The binder covered a long, largely hydrophobic surface formed by several helices of an integral membrane protein from the Terrabacteria group. Leucine, isoleucine and aromatic side chains lined much of this surface, with polar groups scattered among them. The starting design, an 85-residue minibinder, lay against it with two helices. All structures and binding outcomes here were predicted by computation, not measured.

Target sequence: MSRGRMEAFSDGVLAIVITIMVLKLNAPKDLTLDAVKEVFPTFLAYILSFIYVGIYWANHHHLINMTDSVSGRLLWKNLHWIFWMSLIPMATEWMGLNPYKSLPALFYGIILFMCAVSYNIVQAEVIKI

Starting design, the first baseline: SILYKPLIITAIYMYFQWKLQQKILALAEEIQEAEEDDDDDDEIERKRRRLRRLYYLSVINNILFLIAQVILVLLVEFEEEEEEN

Co-folded model of the target and the binder:
């Protein structure tokens, strides 16, 4: 797989991740303050996750453009990163729907941590740490 | 509320990680250009050592983020246990 194809695949998955997160947002059921408060936690979780995905997307673009070739090792490490990134929509929704529960927050933290670890693995391969 | 605490921890983590990653990428680009220009090997190695330090700081930042999230969960579970008793 060429560098351009690997980047296009990664960009496509990340675009789908953002779209899924947006599609899970619900408008308030009525015009009351309580209805707005009900959806607000999911909206906050979405905003934070969108920024997270956006930051890694931009950094991934820069990182991948530093290499001319894609080894099999880089391809599998990149796929590993994409796997963890693809779990962000579920983690975001679970935390947003359960704002007063500790377990969804822990799961969200674990998923974001694994995204960061896998990105560090890809980064080490590209920049030859 | 409990939701804001993990969001705040995540936001702080993202700020520091973003700053670190910008430095890592900039330095990695400098090294790549220096190698293409056949610059002094000692200068390139100094830059690579700095890059490794920044990379390991990024790893440490990720670990601190996980530790902070675990501590938050434990604090919430401790508070819930006290209320039951």
């Amino acid at each position: 797989m060429s560098r351009g194809r690997m980047e296009a695949f990664s960009d496509g998955v990340l675009a789908i991740v953002i779209t899924i997160m947006v599609l899970k947002l619900n408008a308030p059921k009525d015009l009351t303050l309580d209805a707005v408060k009900e959806v607000f936690p999911t909206f906050l979780a979405y905003i934070l996750s969108f920024i997270y995905v956006g930051i890694y997307w931009a950094n991934h673009h820069h990182l991948i453009n530093m290499t001319d070739s894609v080894s099999g090792r880089l391809l599998w490490k990149n796929l590993h990163w994409i796997f963890w990134m693809s779990l962000i929509p579920m983690a975001t929704e679970w935390m947003g729907l359960n704002p007063y529960k500790s377990l969804p927050a822990l799961f969200y933290g674990i998923i974001l941590f694994m995204c960061a670890v896998s990105y560090n693995i890809v980064q080490a391969e590209v920049i030859k740490i | 509320s409990i939701l804001y605490k993990p969001l705040i921890i995540t936001a702080i983590y993202m700020y520091f990680q973003w700053k670190l990653q910008q430095k890592i990428l900039a330095l990695a680009e400098e090294i790549q250009e220096a190698e293409e220009d056949d610059d002094d090997d000692d200068e390139i190695e100094r830059k690579r050592r700095r890059l490794r330090r920044l990379y390991y700081l990024s790893v440490i930042n990720n670990i601190l983020f996980l530790i902070a999230q675990v501590i938050l969960v434990l604090l919430v579970e401790f508070e819930e246990e006290e209320e039951e008793n």

## Candidate 1

Ser1Tyr changed the binder's first residue, which grazed target Tyr100. The variant's predicted interaction lost strength against the baseline, and the mutation was dropped. The larger ring made no firmer contact, and binder Tyr4 left target Leu44, which may explain the decline.

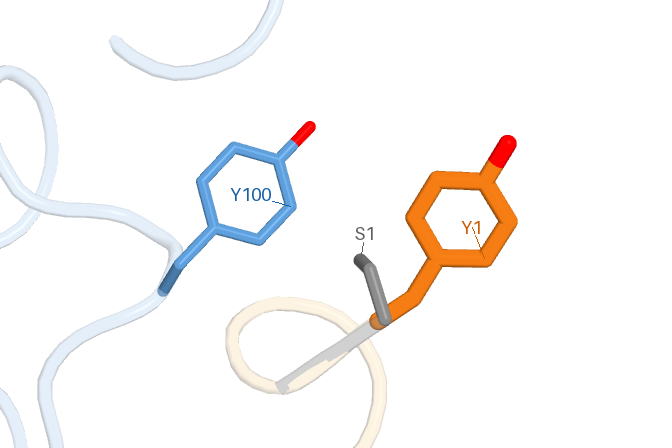
Ser1Tyr beside target Tyr100, with the old side chain gray, the new one orange and the target blue. Here and below, any dashes link polar atoms that lie close in one sampled model; some don't hold up in repeat predictions, and the text doesn't count them.

## Candidate 2

Tyr13Leu + Gln22Arg + Arg52Tyr altered both helices. In the first, Tyr13 and Gln22 had hydrogen-bonded to target Tyr56 and Asn59, respectively; in the second, Arg52 had rested against target Ile129. Predicted binding was reduced, and the baseline stood. Tyr52 still met target Ile129, but Leu13 and Arg22 found no lasting partners. The lost contacts may have contributed, although no mutation was tested alone.

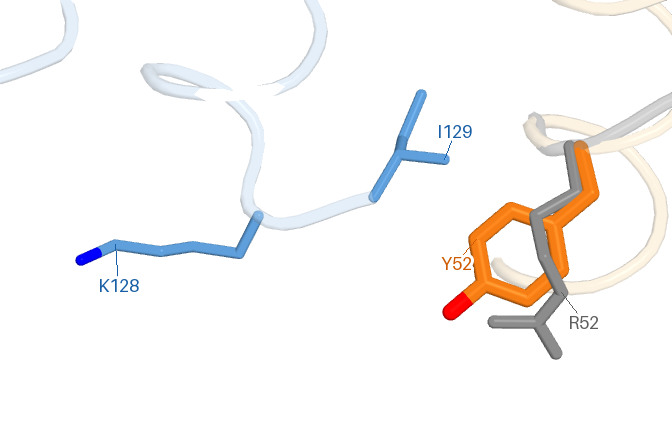
Arg52Tyr with target Lys128 and Ile129.

## Candidate 3

Leu3Val + Leu25Met + Gln32Glu spanned the first helix. Leu3 had touched target Pro41, Met95 and Pro99, Leu25 had touched target Asn59, His62 and Leu63, and Gln32 had hydrogen-bonded to the backbone of target Met66. For this combination, computed binding was steady, and the baseline was retained. Val3 kept only target Pro99, Met25 traded target Asn59 for Met66, and Glu32 lost the hydrogen bond. New contacts from binder Leu66 and Glu77 to target Ile110 and Ser102 perhaps compensated.

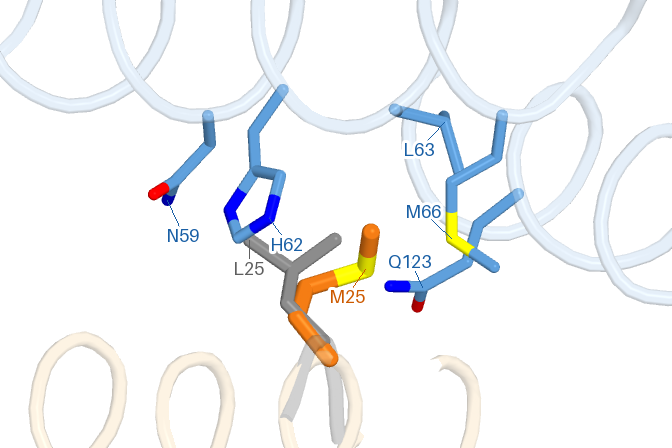
Leu25Met among target Asn59, His62, Leu63 and Met66.

## Candidate 4

Leu25Ile + Leu51Arg + Ile63Lys changed the leucine beside target Asn59, His62 and Leu63, along with two second-helix residues. Leu51 had lain against target Ile127 and Ile129, while Ile63 had skimmed target Phe113. The modelled variant seemed to bind less strongly than the baseline and was discarded. Ile25 met target His62 and Met66, Lys63 stayed peripheral, and Arg51 hydrogen-bonded to the backbone of target Ile127 but left Ile129. Binder Ala28 and Glu29 also lost contacts, suggesting poorer packing at this end.

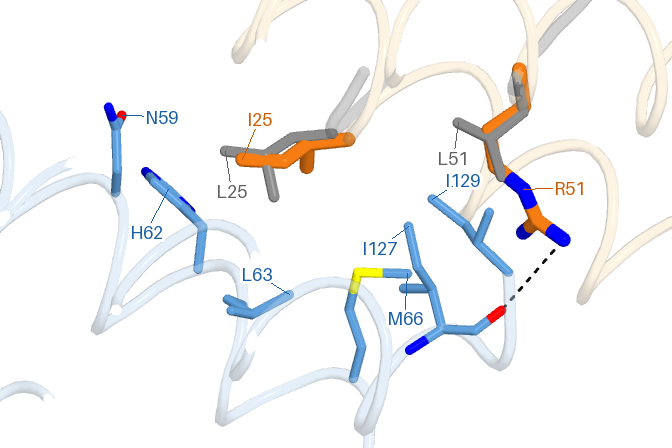
Leu25Ile + Leu51Arg with target His62, Met66, Ile127 and Ile129.

## Candidate 5

Tyr55His replaced a second-helix ring that had contacted target Asn120, Ala124 and Ile129 and hydrogen-bonded to the Asn120 backbone. When it was introduced, predicted binding declined, so tyrosine stayed. His55 lost that bond and the Ala124 contact, and binder Leu51 parted from target Ile129. Histidine probably lacked the reach of tyrosine and its hydroxyl.

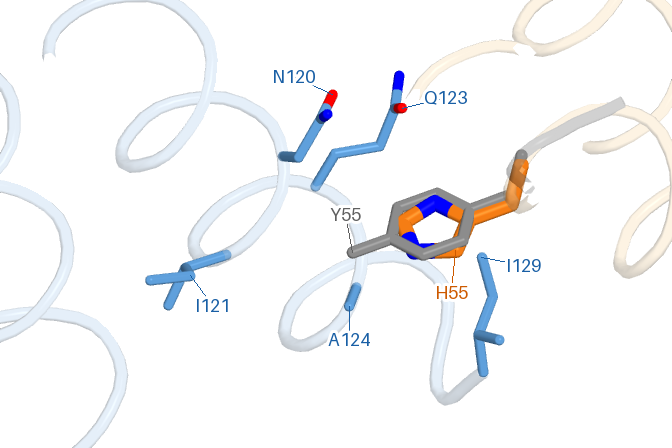
Tyr55His near target Asn120, Ala124 and Ile129.

## Candidate 6

Pro6Met changed an early first-helix residue that had touched only target Ala105. All told, the variant was predicted to bind more strongly, and it became the baseline. Met6 reached target Met95 as well as Ala105. Binder Ile2 and Gln69 gained hydrogen bonds to the backbones of target Pro99 and Gly109, although some second-helix packing was lost. The long, flexible side chain probably filled hydrophobic space beyond proline's reach.

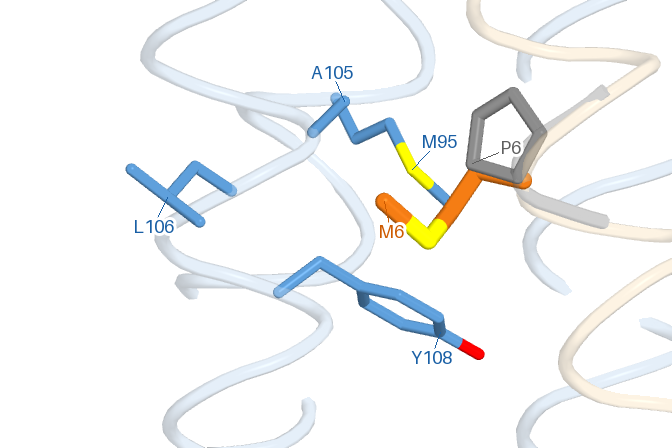
Pro6Met among target Met95, Ala105, Leu106 and Tyr108.

## Candidate 7

Ile2Val + Tyr4Phe + Tyr13Ala trimmed three first-helix residues. Ile2 had contacted target Pro99, Tyr100, Ser102 and Ala105, Tyr4 had met target Leu44, and Tyr13 had hydrogen-bonded to target Tyr56. The computed interaction kept the strength of the baseline, which remained in place. Val2 held target Pro99 and Tyr100 but exchanged Ser102 and Ala105 for Lys101, while Phe4 and Ala13 had no stable contacts. The two binder tyrosines may have contributed little, or shifts elsewhere offset their loss.

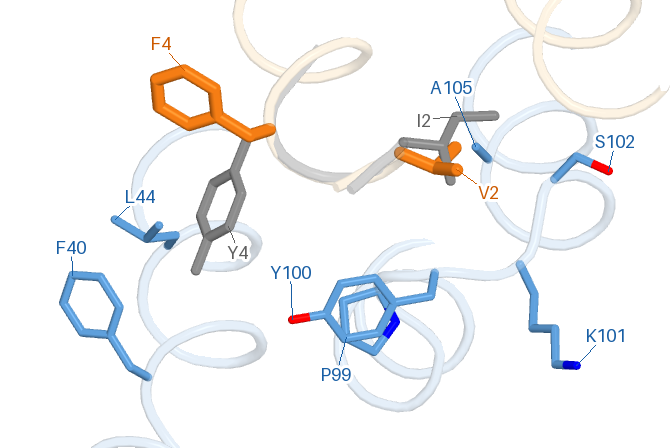
Ile2Val + Tyr4Phe with target Leu44, Pro99, Tyr100 and Lys101.

## Candidate 8

Ala28Asn + Tyr56Pro + Glu80Gly changed a first-helix alanine lying against target Met66 and Ile127, and two second-helix residues that had brushed target Ile129 and Tyr100, respectively. Binding after these mutations was predicted to be reduced, and none was kept. Asn28 retained both partners, Pro56 and Gly80 had none, and binder Tyr55 lost target Ala124. Proline and glycine tend to destabilize helices, one plausible cause.

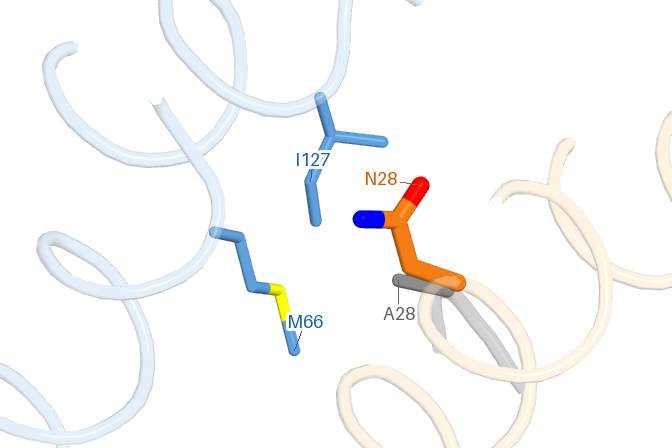
Ala28Asn beside target Met66 and Ile127.

## Candidate 9

Trp18Leu + Tyr56Met + Val73Ser involved both helices. Trp18 had covered target Ile55, Tyr56 had grazed target Ile129, and Val73 had met target Leu106. For this set, modelled binding was lower, and the baseline stood. Leu18 scarcely reached Ile55, Met56 had no regular partner, and Ser73 still touched Leu106. Three interface hydrogen bonds also disappeared elsewhere. Losing the broad tryptophan ring may have mattered, but its effect was not isolated.

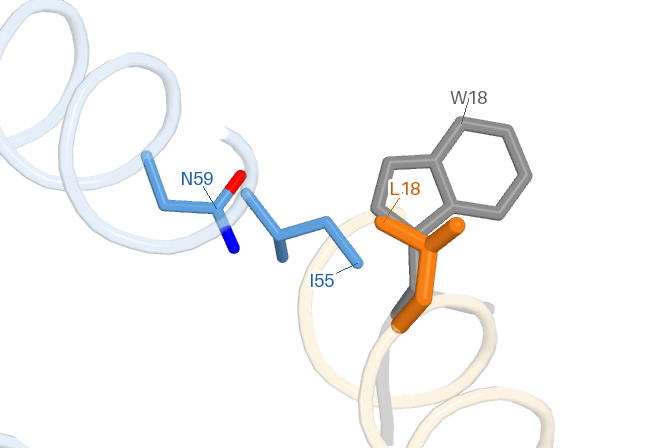
Trp18Leu near target Ile55 and Asn59.

## Candidate 10

Leu25Asn + Gln69Val + Val76Asn redistributed polar and nonpolar groups. Leu25 had contacted target Asn59, His62 and Leu63; in the second helix, Gln69 had hydrogen-bonded to the backbone of target Gly109, and Val76 had lacked a partner. In the prediction, the variant bound more strongly, and all three mutations joined Pro6Met in the baseline. Asn25 kept only His62, Val69 nestled against target Leu106 and Gly109, and Asn76 hydrogen-bonded to target Ser102. A better chemical match along the second helix was a plausible reason, though no single mutation could be credited.

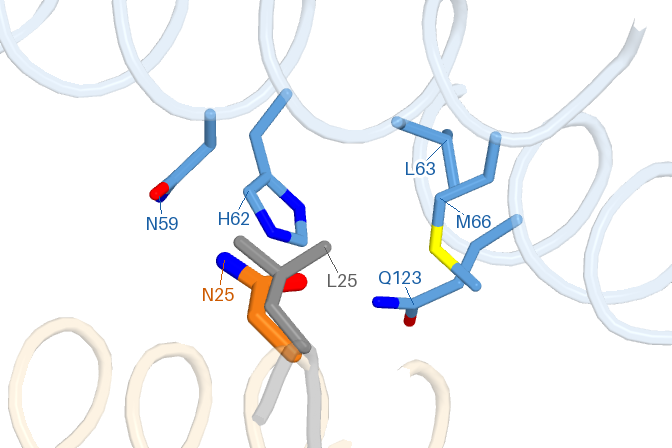
Leu25Asn among target Asn59, His62, Leu63 and Met66.

## Candidate 11

Lys47Glu reversed the charge of a second-helix residue with no persistent target contact. On its introduction, predicted binding held steady, and lysine was retained. Glu47 also stayed clear of the target, which probably explained the tolerance, although binder Arg48 gained a hydrogen bond to the backbone of target Ile127.

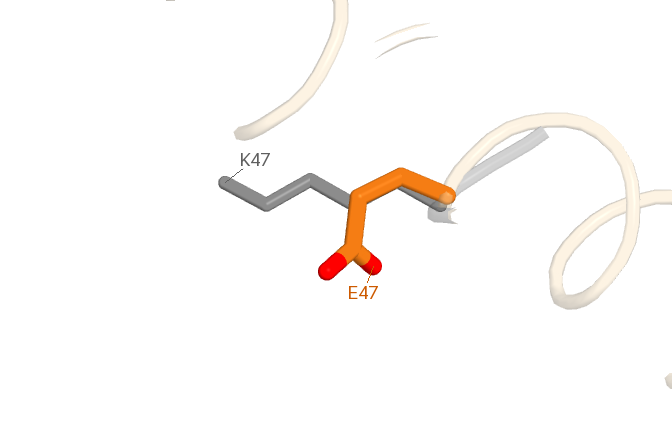
Lys47Glu, with no target residue near enough to draw.

## Candidate 12

Ser1Thr + Glu29Ala + Val73Phe changed the amino terminus and both helices. Ser1 now rested on target Tyr100, Glu29 hydrogen-bonded to target His62, and Val73 touched target Leu106. Overall, the variant was expected to bind more weakly and was set aside. Thr1 kept its contact, Ala29 lost His62, and Phe73 added target Ser102 and Leu103. Binder Ile2 and Asn76 lost their hydrogen bonds to target Pro99 and Ser102, so the extra packing apparently failed to repay the polar losses.

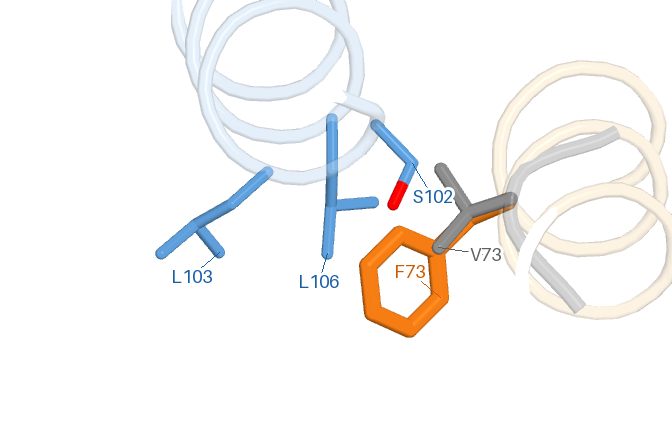
Val73Phe with target Ser102, Leu103 and Leu106.

## Candidate 13

Glu80Asp shortened a late second-helix residue that had only brushed target Tyr100. The modelled interaction matched the strength of the baseline, and the mutation was not adopted. Asp80 made no lasting contact, consistent with a peripheral role. A new hydrogen bond from binder Asn25 to target Asn59 brought no evident benefit.

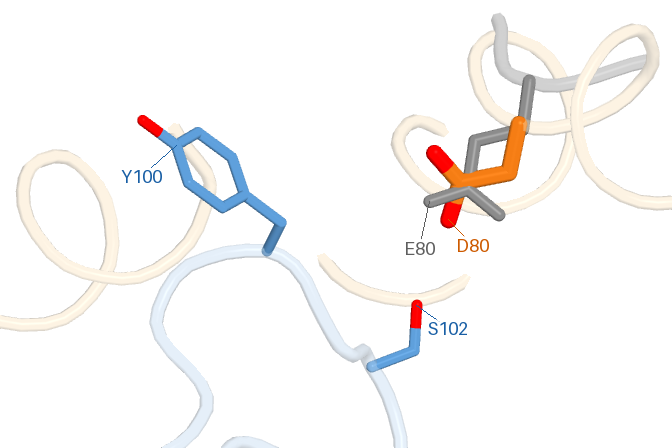
Glu80Asp near target Tyr100 and Ser102.

## Candidate 14

Ile31Val + Gln32Met + Leu64Arg changed two residues without regular target contacts, together with Gln32, which had hydrogen-bonded to the backbone of target Met66. Predicted binding was essentially unchanged, and the baseline remained. Val31 and Arg64 stayed off the interface, while Met32 lay against target Met66 and Ile127. This packing, with new contacts nearby, may have replaced the hydrogen bond at little net cost.

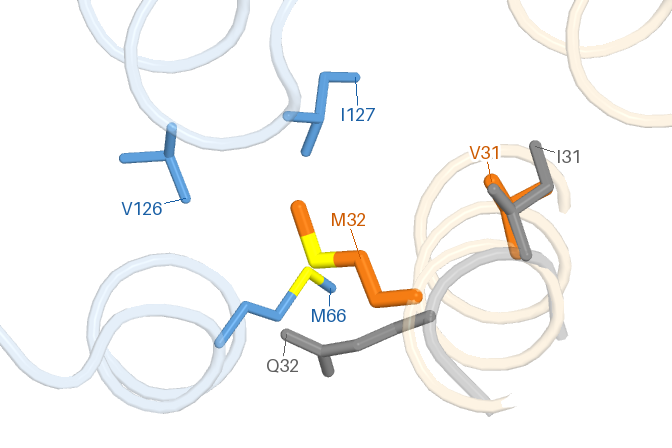
Ile31Val + Gln32Met with target Met66, Val126 and Ile127.

## Candidate 15

Val70Ile enlarged a second-helix residue at the fringe of target Leu106. For this mutation, computed binding was steady, and valine stayed. Ile70 made the same glancing contact, so the extra carbon probably buried little surface.

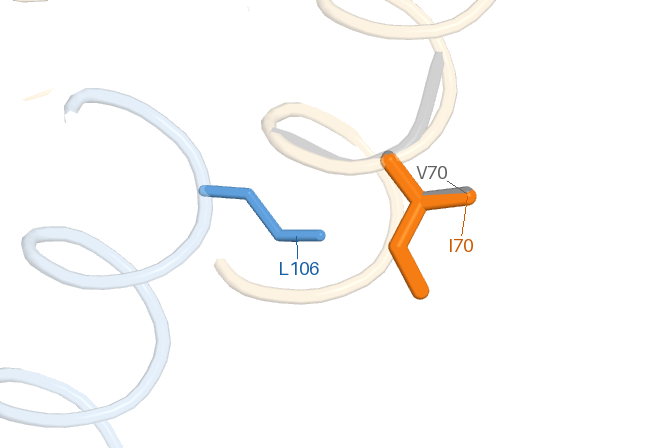
Val70Ile beside target Leu106.

## Candidate 16

Asn25Lys replaced the first-helix asparagine resting on target His62. The modelled variant seemed to bind about as strongly as the baseline and was not carried forward. Lys25 preserved the His62 contact, which may have sufficed, even though binder Gln22 lost its hydrogen bond to target Asn59.

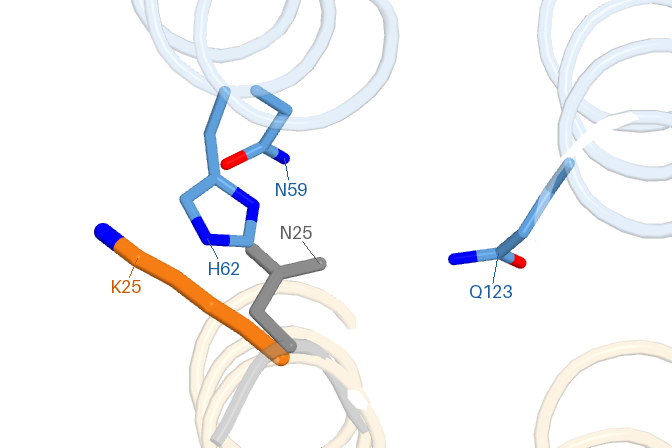
Asn25Lys with target Asn59, His62 and Gln123.

## The resulting design

The best design was candidate 10, which carried Pro6Met + Leu25Asn + Gln69Val + Val76Asn and was predicted to bind more strongly than the starting design, with a confidently modelled interface.

Final sequence: SILYKMLIITAIYMYFQWKLQQKINALAEEIQEAEEDDDDDDEIERKRRRLRRLYYLSVINNILFLIAVVILVLLNEFEEEEEEN

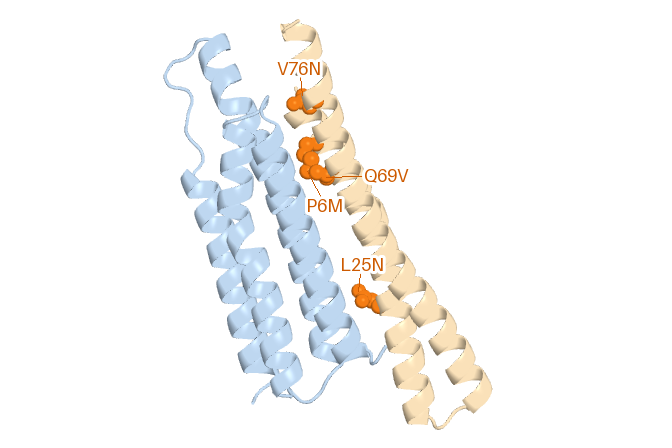
The final complex, with the target pale blue, the binder pale orange and side chains that differ from the start as orange spheres.

The predictions favored extended hydrophobic packing supported by well-placed hydrogen bonds. On the first helix, the clearest preference was for a long nonpolar side chain at position 6, where methionine met target Met95, Ala105 and Tyr108. Binder Leu3, Leu7, Met14 and Trp18 covered the strip from target Pro41 to Ile55, and binder Glu29 hydrogen-bonded to target His62.

On the second helix, tyrosine was favored over histidine at position 55, where it joined binder Ser58 and Asn62 in bonding to target Asn120. Binder Leu51, Phe65 and Leu66 supplied nonpolar packing. Compact, hydrophobic Val69 by target Gly109 and polar Asn76 by target Ser102 were favored as part of a set with Asn25. Binder positions 25, 47, 70 and 80 each tolerated the one substitution tested alone there.

The predictions argued against tyrosine at binder position 1. Less certainly, because these mutations came in groups, they also argued against shrinking Trp18, putting a charge at position 51, placing proline or glycine in the second helix, and trading the hydrogen bonds of Glu29 and Asn76 for bulk at position 73.